Interviewer: What is the target?

Designer: FosA, a bacterial glutathione transferase that inactivates the antibiotic fosfomycin.

Interviewer: Here are the sequences.

Target: MITGLNHLNLSVSNIEKSFSFYTQKLNCKPLAKWKRGAYLLAGDLWLCLSLKSNTDSQISSDYTHYAFTVTPEKLKWYRQNIEQLNLNLWQENTSEGDSLYILDPDHHKLELHIGNWQTRLAATKQNPYEDMIFFD

Starting minibinder, 68 residues: SDEELFAETARLREEFAETEDLSEKFRIMSAMWKLQDEVEDDEKFAEINALIGSFSDDSFAEILEALQ

The two are predicted to dock like this:
């Protein structure tokens, strides 16, 4: 029986660049850093960086990504400061205020999101997707 | 060049230390991040990152809070 997500591990090409990105631009808490890795906290999530020299430099076409929770105020701030933070986007946000889709230094797809699964289910019960089934 | 990027970062770091206005501190931080992103040599990146990292995460967090 799974009780939660214990940690997320990202393969990175440069520990210093990725550590700097997550701590300075995303305000992750640093826990540890060494030659081939780092441990961070993204809120309560244990985020691990592992050095791997052959990371793919191309941006994948699939939708696989990792979403971090931010407050509405922080999301607004990130949107207003994309240029100043030198952020690269991988998807345009078509909904005002919901998400910002950014790339990390190794092109891992990230999302900054203000919603949760409860609000999403409530909204989709009013306007379901094609053939959508809900489970109580 | 990476040497020119280091020299400009060092200059901006001094300007950051001399600046008291938080909006200007953020503009200077933004300029340093953009230079850091241009660095190709890993050893030079570590040197430049050490200059930027000397601001501490607390100073960065204070600037973010003040700008909201």
């Amino acid at each position: 029986m799974i009780t939660g997500l214990n940690h997320l591990n990202l393969s990175v090409s440069n520990i210093e660049k990725s550590f700097s990105f997550y701590t300075q631009k995303l305000n992750c808490k640093p826990l540890a850093k060494w030659k081939r890795g780092a441990y961070l906290l993204a809120g309560d999530l244990w985020l691990c960086l592992s050095l791997k020299s052959n990371t793919d430099s191309q941006i994948s076409s699939d939708y696989t990504h990792y979403a971090f929770t931010v407050t509405p105020e922080k999301l607004k701030w990130y949107r207003q400061n994309i240029e100043q933070l030198n952020l690269n986007l991988w998807q345009e946000n078509t909904s005002e205020g919901d998400s910002l889709y950014i790339l990390d230094p190794d092109h891992h797809k990230l999302e900054l999101h203000i919603g949760n699964w409860q609000t999403r289910l409530a909204a989709t019960k009013q306007n379901p997707y094609e053939d959508m089934i809900f489970f109580d | 060049s990476d040497e020119e990027l280091f020299a400009e970062t060092a200059r901006l770091r001094e300007e950051f230390a001399e600046t008291e206005d938080l909006s200007e501190k953020f503009r200077i931080m933004s300029a340093m991040w953009k230079l850091q992103d241009e660095v190709e040599d890993d050893e030079k990146f570590a040197e430049i990152n050490a200059l930027i990292g000397s601001f501490s995460d607390d100073s960065f967090a204070e600037i973010l809070e003040a700008l909201q």

Where does the binder sit?

Designer: Mainly against two helical stretches of the target, one running from Glu16 to Lys25 and the other from Lys74 to Leu85. They offer charges, amides and the greasy side chains of Trp77 and Leu85. Every structure and change in binding here is computed, not measured.

Interviewer: Each swap is in the binder, and each mutant is compared with the baseline, the best design so far. Binder Phe45, in helix 3, rests against target Glu16 and Lys17. Does Phe45 to Trp leave binding intact?

Designer: Yes, and predicted binding improves, so this becomes the baseline. Trp45 keeps those partners, and its broader ring probably covers their side-chain carbons better. Elsewhere, binder Phe26 reaches Leu85 and binder Lys34 reaches Glu83, though binder Asp37 loses its salt bridge to Lys25.

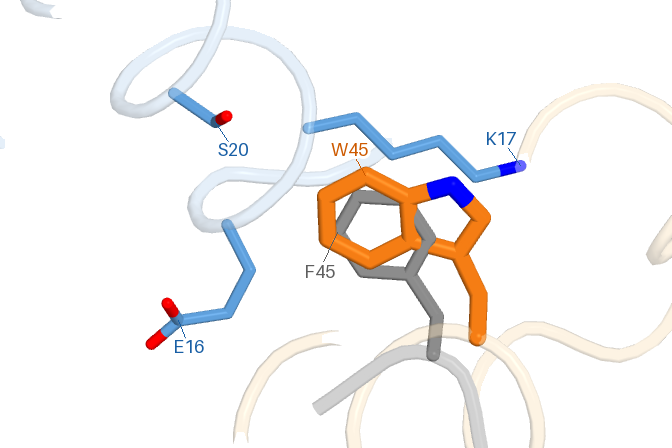
Phe45 to Trp beside Glu16, Lys17 and Ser20, with old side chains gray, new ones orange and target residues blue. These views use one predicted model apiece and draw its polar contacts as dashes; some don't hold up in repeat predictions, and the text doesn't count them.

Interviewer: Ile52, also in helix 3, has no lasting target contact. Is it true that Ile52 to Val leaves binding unaffected?

Designer: Yes, the prediction is essentially unchanged, so Ile52 stays. Valine makes no steady contact either, which probably explains it.

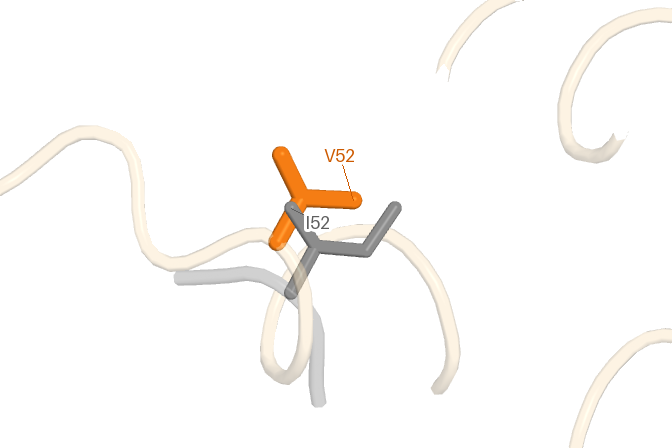
Ile52 to Val, with no target residue close enough to draw.

Interviewer: Take Phe26 to Glu, Lys34 to Pro and Leu64 to Gln. In helix 2, Phe26 lies against target Trp77, Asn81, Gln84 and Leu85, and Lys34 pairs with Glu83. Leu64, in helix 4, touches Trp77. What happens to binding?

Designer: Predicted binding falls sharply, with no reliable placement on the target. Greasy contacts turn polar and proline can disrupt a helix, so any of these could contribute.

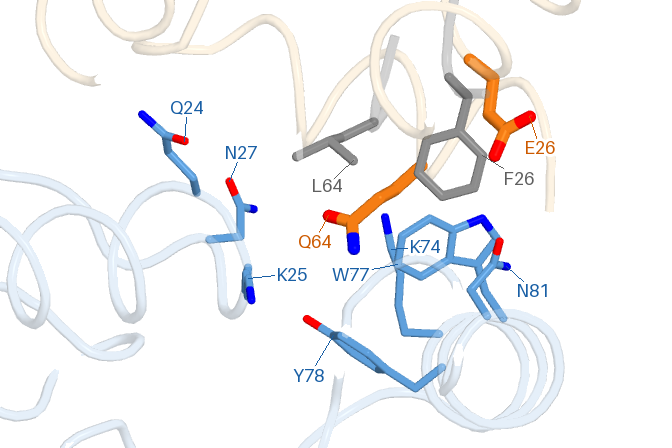
Phe26 to Glu and Leu64 to Gln near target Trp77 and Asn81.

Interviewer: Trp33 hydrogen-bonds to target Gln24 and leans on Lys25 and Leu85. Asp37 bonds to Asn86, and Asp42 pairs with Lys17. With Trp33 to Leu, Asp37 to Gln and Asp42 to Trp, is binding predicted to be stronger?

Designer: No, it appears far weaker, and the docking is uncertain. Leucine lacks tryptophan's ring NH and both negative charges vanish, but I can't separate those effects.

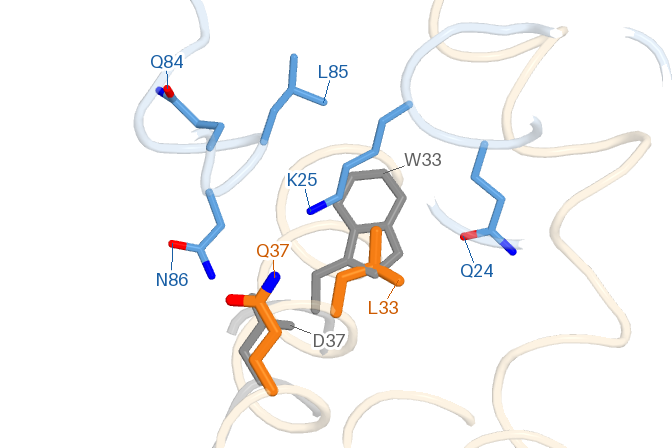
Trp33 to Leu and Asp37 to Gln, overlaid on the baseline pose near target Gln24, Leu85 and Asn86.

Interviewer: Do Phe26 to Tyr, Asp42 to Asn and Gln68 to Glu leave binding intact? Phe26 sits by target Trp77 and Leu85, Asp42 by Lys17, and the terminal Gln68 against Lys74 and Trp77.

Designer: No, predicted binding suffers, and no dependable pose emerges. Crowding by the added hydroxyl or losing the salt bridge are possible causes.

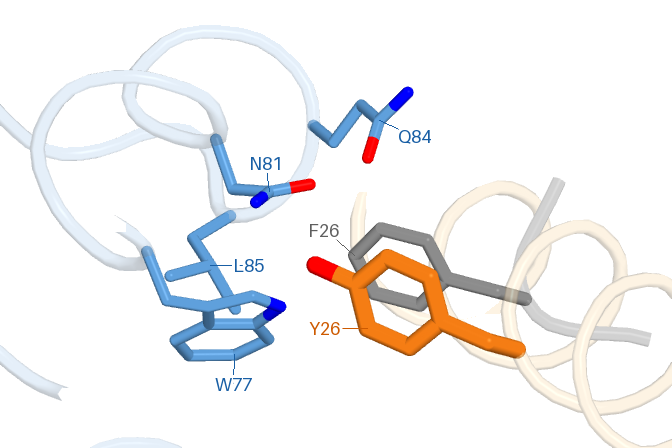
Phe26 to Tyr among target Trp77, Asn81, Gln84 and Leu85.

Interviewer: Would Phe26 to His alone, in that same patch around Trp77, leave binding unaffected?

Designer: No, it is expected to drop steeply, leaving the binder's position unresolved. A smaller, more polar ring probably covers Trp77 and Leu85 poorly. This swap is isolated, so position 26 evidently matters.

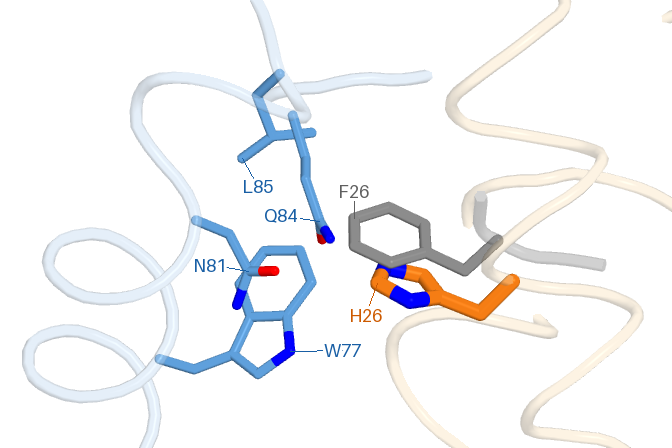
Phe26 to His facing target Trp77, Asn81, Gln84 and Leu85.

Interviewer: Suppose we combine Trp45 to Phe, Ile63 to Val and Leu64 to Phe. Trp45 covers target Glu16 and Lys17, Ile63 has no steady partner, and Leu64 meets Trp77. What happens?

Designer: Computed binding decreases, without a trustworthy pose. Undoing the earlier gain at 45 may be enough, so this says little about the other swaps.

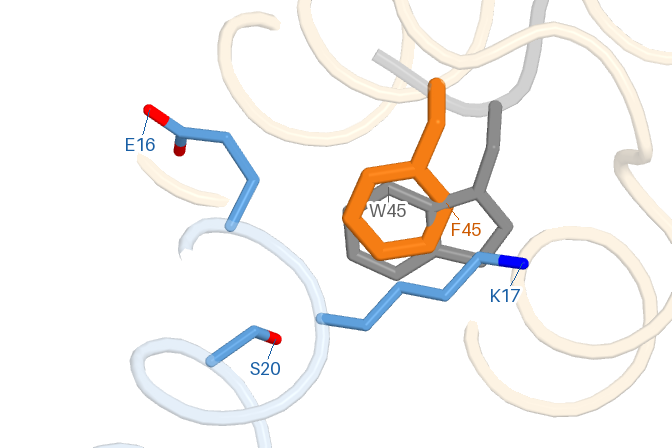
Trp45 to Phe beside target Glu16, Lys17 and Ser20.

Interviewer: Consider Trp33 to Asn, Trp45 to Tyr, Leu67 to Val and Gln68 to Trp. The tryptophans face target Gln24 and Lys17 respectively. Leu67 touches Trp77 and bonds to it through the backbone, and Gln68 touches Lys74 and Trp77. Is stronger binding predicted?

Designer: No, it looks weaker. Positions 45, 67 and 68 keep their partners. Asn33 still bonds to Gln24 but no longer covers Lys25 and Leu85, suggesting that a hydrogen bond can't replace the ring's bulk. Binder Ser30 also loses its bond to the Gln84 backbone.

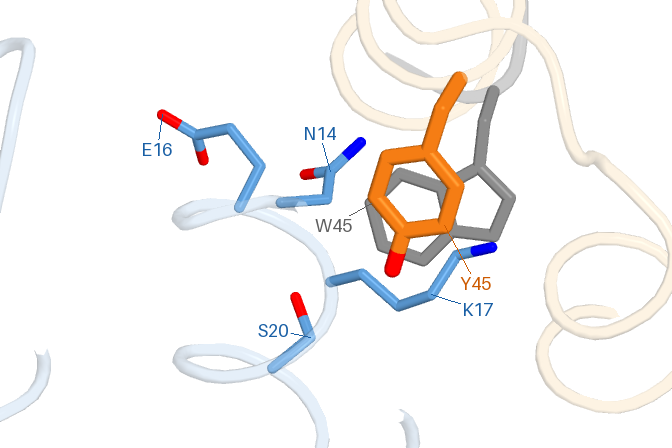
Trp45 to Tyr near target Asn14, Glu16, Lys17 and Ser20.

Interviewer: Do Lys34 to Glu, Phe60 to Met, Leu64 to Gln and Leu67 to Phe preserve binding? Lys34 pairs with target Glu83, Phe60 grazes Gln24, and both leucines touch Trp77.

Designer: No, modelled binding is impaired and the arrangement is unclear. Glu34 could repel Glu83, and Gln64 offers Trp77 less greasy surface.

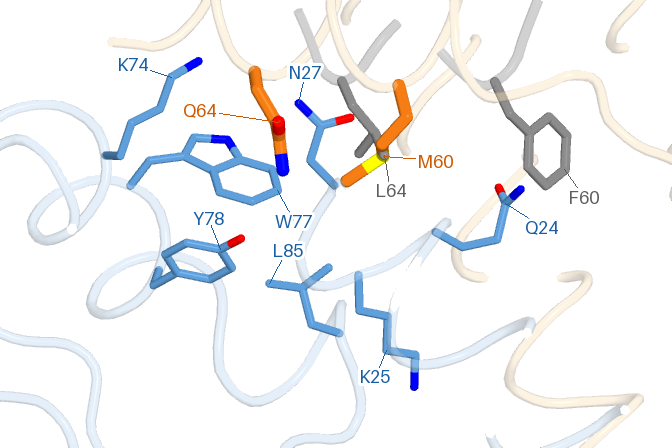
Leu64 to Gln and Phe60 to Met near target Gln24 and Trp77.

Interviewer: Ser30, in helix 2, nestles against target Gln84 and bonds to its backbone. Would Ser30 to Asn leave binding unaffected?

Designer: No, the predicted drop is large, with no convincing pose. Asparagine can hydrogen-bond too, so I suspect it is too bulky for this close approach.

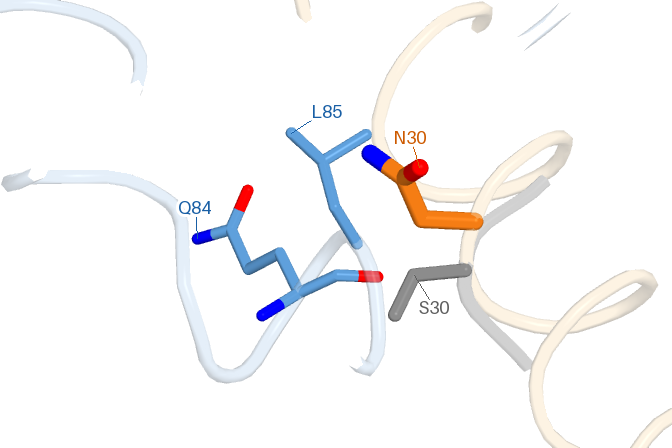
Ser30 to Asn beside target Gln84 and Leu85.

Interviewer: What happens with Asp42 to Tyr, Leu64 to Gly, Leu67 to Met and Gln68 to Asn? Asp42 pairs with target Lys17, and the others surround Trp77.

Designer: Predicted binding decreases greatly, and the binder can't be placed reliably. Glycine removes a side chain from beside Trp77 and may loosen helix 4, while tyrosine can't form the salt bridge.

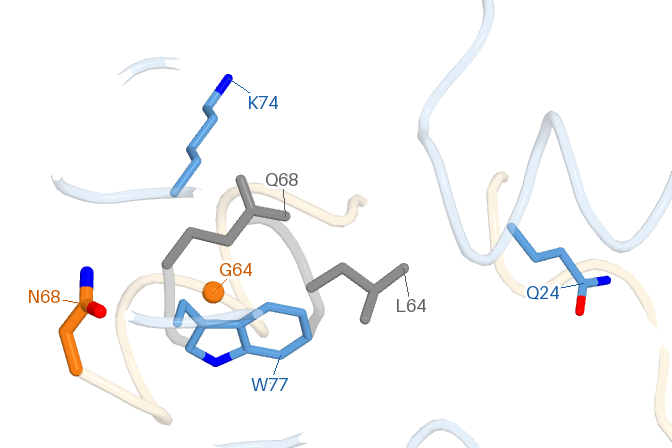
Gln68 to Asn and Leu64 to Gly, overlaid on the baseline pose near target Lys74 and Trp77.

Interviewer: Asp37, in helix 2, hydrogen-bonds to target Asn86. Is Asp37 to Tyr predicted to bind more strongly?

Designer: No, more weakly, and its placement is doubtful. A large ring probably can't reproduce the short carboxylate's bond to that loop.

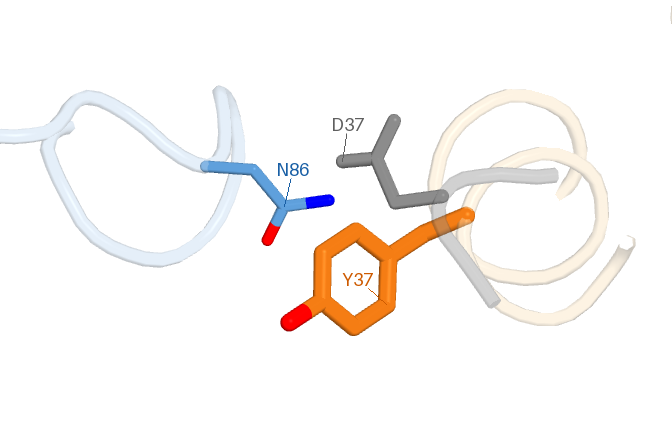
Asp37 to Tyr beside target Asn86.

Interviewer: Does binding survive Lys34 to Phe, Asp42 to Ser, Leu64 to Arg and Leu67 to Ile? The first two form salt bridges with target Glu83 and Lys17, and the leucines touch Trp77.

Designer: It is predicted to weaken, with no settled pose. Neither bridge can form, and Arg64 would bring positive charge near target Lys74. Either could matter.

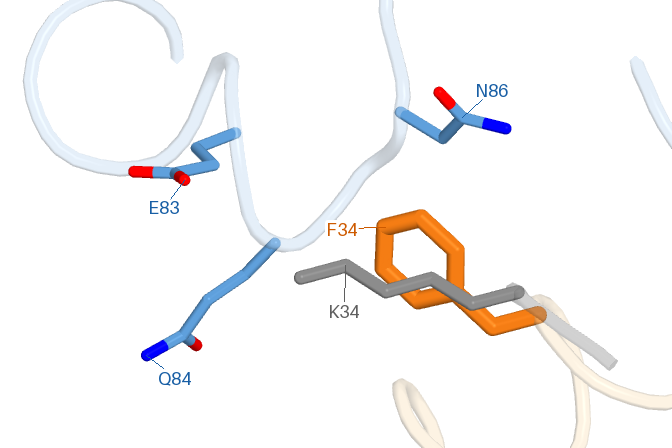
Lys34 to Phe near target Glu83, Gln84 and Asn86.

Interviewer: Take Ser30 to Gly, Asp57 to Leu, Ala61 to Ser and Leu64 to Tyr. Ser30 bonds to target Gln84 and Leu64 touches Trp77, while Asp57 and Ala61, in helix 4, have no steady partners. Is binding unaffected?

Designer: No, predicted binding rises, and all four swaps enter the baseline. The pose shifts. Leu57 now lies against target Gln24, Lys25, Trp77 and Leu85, Ser61 bonds to Lys74, and Tyr64 rests on Trp77 and bonds to Gln80. Gly30 only brushes Gln84, so the serine's bond is dispensable here. Broader contact along helix 4 may explain the gain, but no single swap earns the credit.

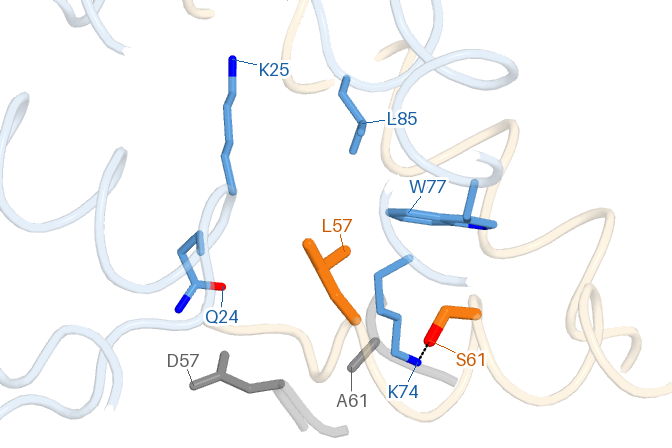
Asp57 to Leu and Ala61 to Ser near target Gln24, Lys74 and Trp77, with the old binder overlaid on the mutant's pose.

Interviewer: What about binder Phe16 to Tyr, Asp58 to Ala and Ser59 to Glu? Asp58 skims target Asn27 and Lys74, and the others have no regular contact.

Designer: Computed binding decreases. None of the new side chains holds the target, and binder Leu57 slips off Gln24 and Lys25. The effect may be indirect, and the contacts don't reveal which swap causes it.

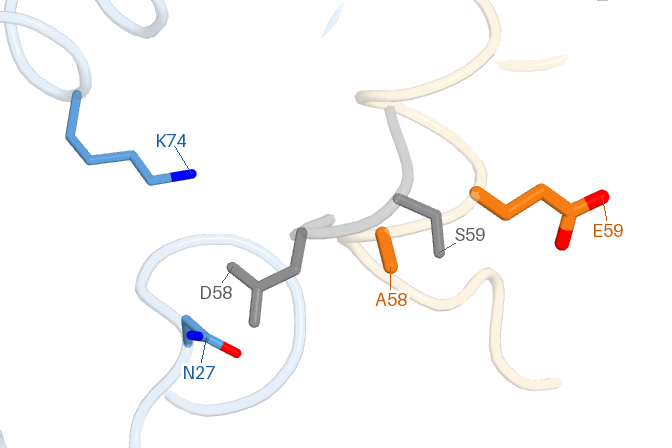
Asp58 to Ala and Ser59 to Glu near target Asn27 and Lys74.

Interviewer: Met29 has no steady partner, Trp33 covers target Gln24, Lys25 and Leu85, and Ser61 bonds to Lys74. Are Met29 to His, Trp33 to Leu and Ser61 to Met predicted to strengthen binding?

Designer: No, it appears much weaker. Leu33 reaches only Leu85, Met61 touches Lys74 without bonding, and His29 stays unengaged. Binder Glu65 also loses its salt bridge to Lys74. Reduced cover at 33 and lost polar contacts are plausible causes.

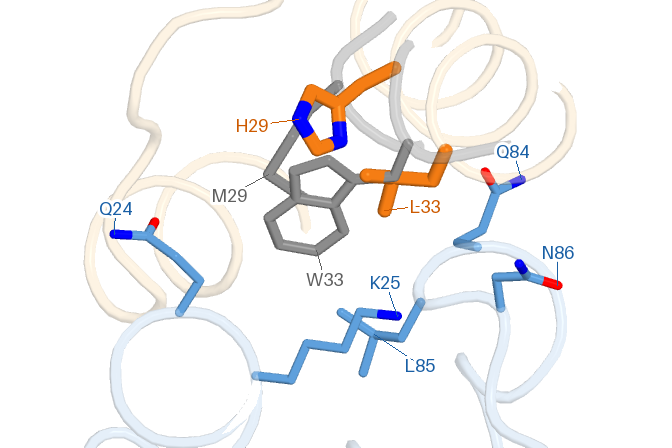
Trp33 to Leu and Met29 to His near target Gln24, Lys25 and Leu85.

Interviewer: Gly53, in helix 3, just grazes target Gln24. In the following loop, Phe55 bonds to Gln24 through its backbone, and Ser56 has no steady partner. Do Gly53 to Ser, Phe55 to Ile and Ser56 to Pro leave binding intact?

Designer: Yes, and predicted binding improves greatly, so all three are kept. The pose shifts again. Ser53 bonds to Gln24, binder Trp33 regains its own bond there, and binder Asn49 bonds to Ser20, though binder Asp42 loses Lys17. Ile55 and Pro56 make no steady contact. They may shape the loop while serine steadies the helix, but their shares are unknown.

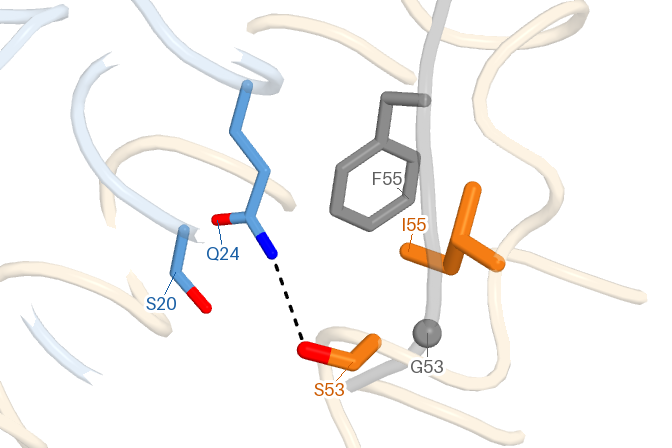
Gly53 to Ser and Phe55 to Ile near target Ser20 and Gln24.

Interviewer: Which design is best overall?

Designer: That one. It is predicted to bind far better than the start, with a confidently modelled interface.

Its sequence is: SDEELFAETARLREEFAETEDLSEKFRIMGAMWKLQDEVEDDEKWAEINALISSIPLDSFSEIYEALQ

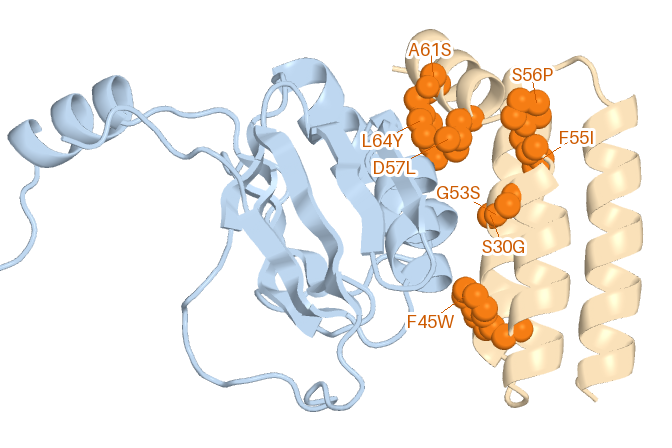
The final complex, with the target pale blue, the binder pale orange and changed side chains as orange spheres.

Interviewer: What does this target want from a binder?

Designer: The predictions favor large aromatics: Phe26 and Tyr64 against target Trp77 and Leu85, Trp33 across Lys25 and Leu85, and Trp45 on Lys17. Greasy Leu57 ends up against target Thr23 and Pro30.

Around these, they favor polar partners. Target Gln24 hydrogen-bonds with Trp33, Ser53 and, through its backbone, Tyr64. Binder Asp37 bonds to Asn86, Asn49 to Ser20 and Ser61 to Asn27, while binder Lys34 pairs with Glu83 and Glu65 with Lys74.

They argue against a polar ring at binder position 26, growth at 30 and bulk at 37. The evidence against shrinking Trp33 or removing the charge of Lys34 is less direct, because those swaps always come with others.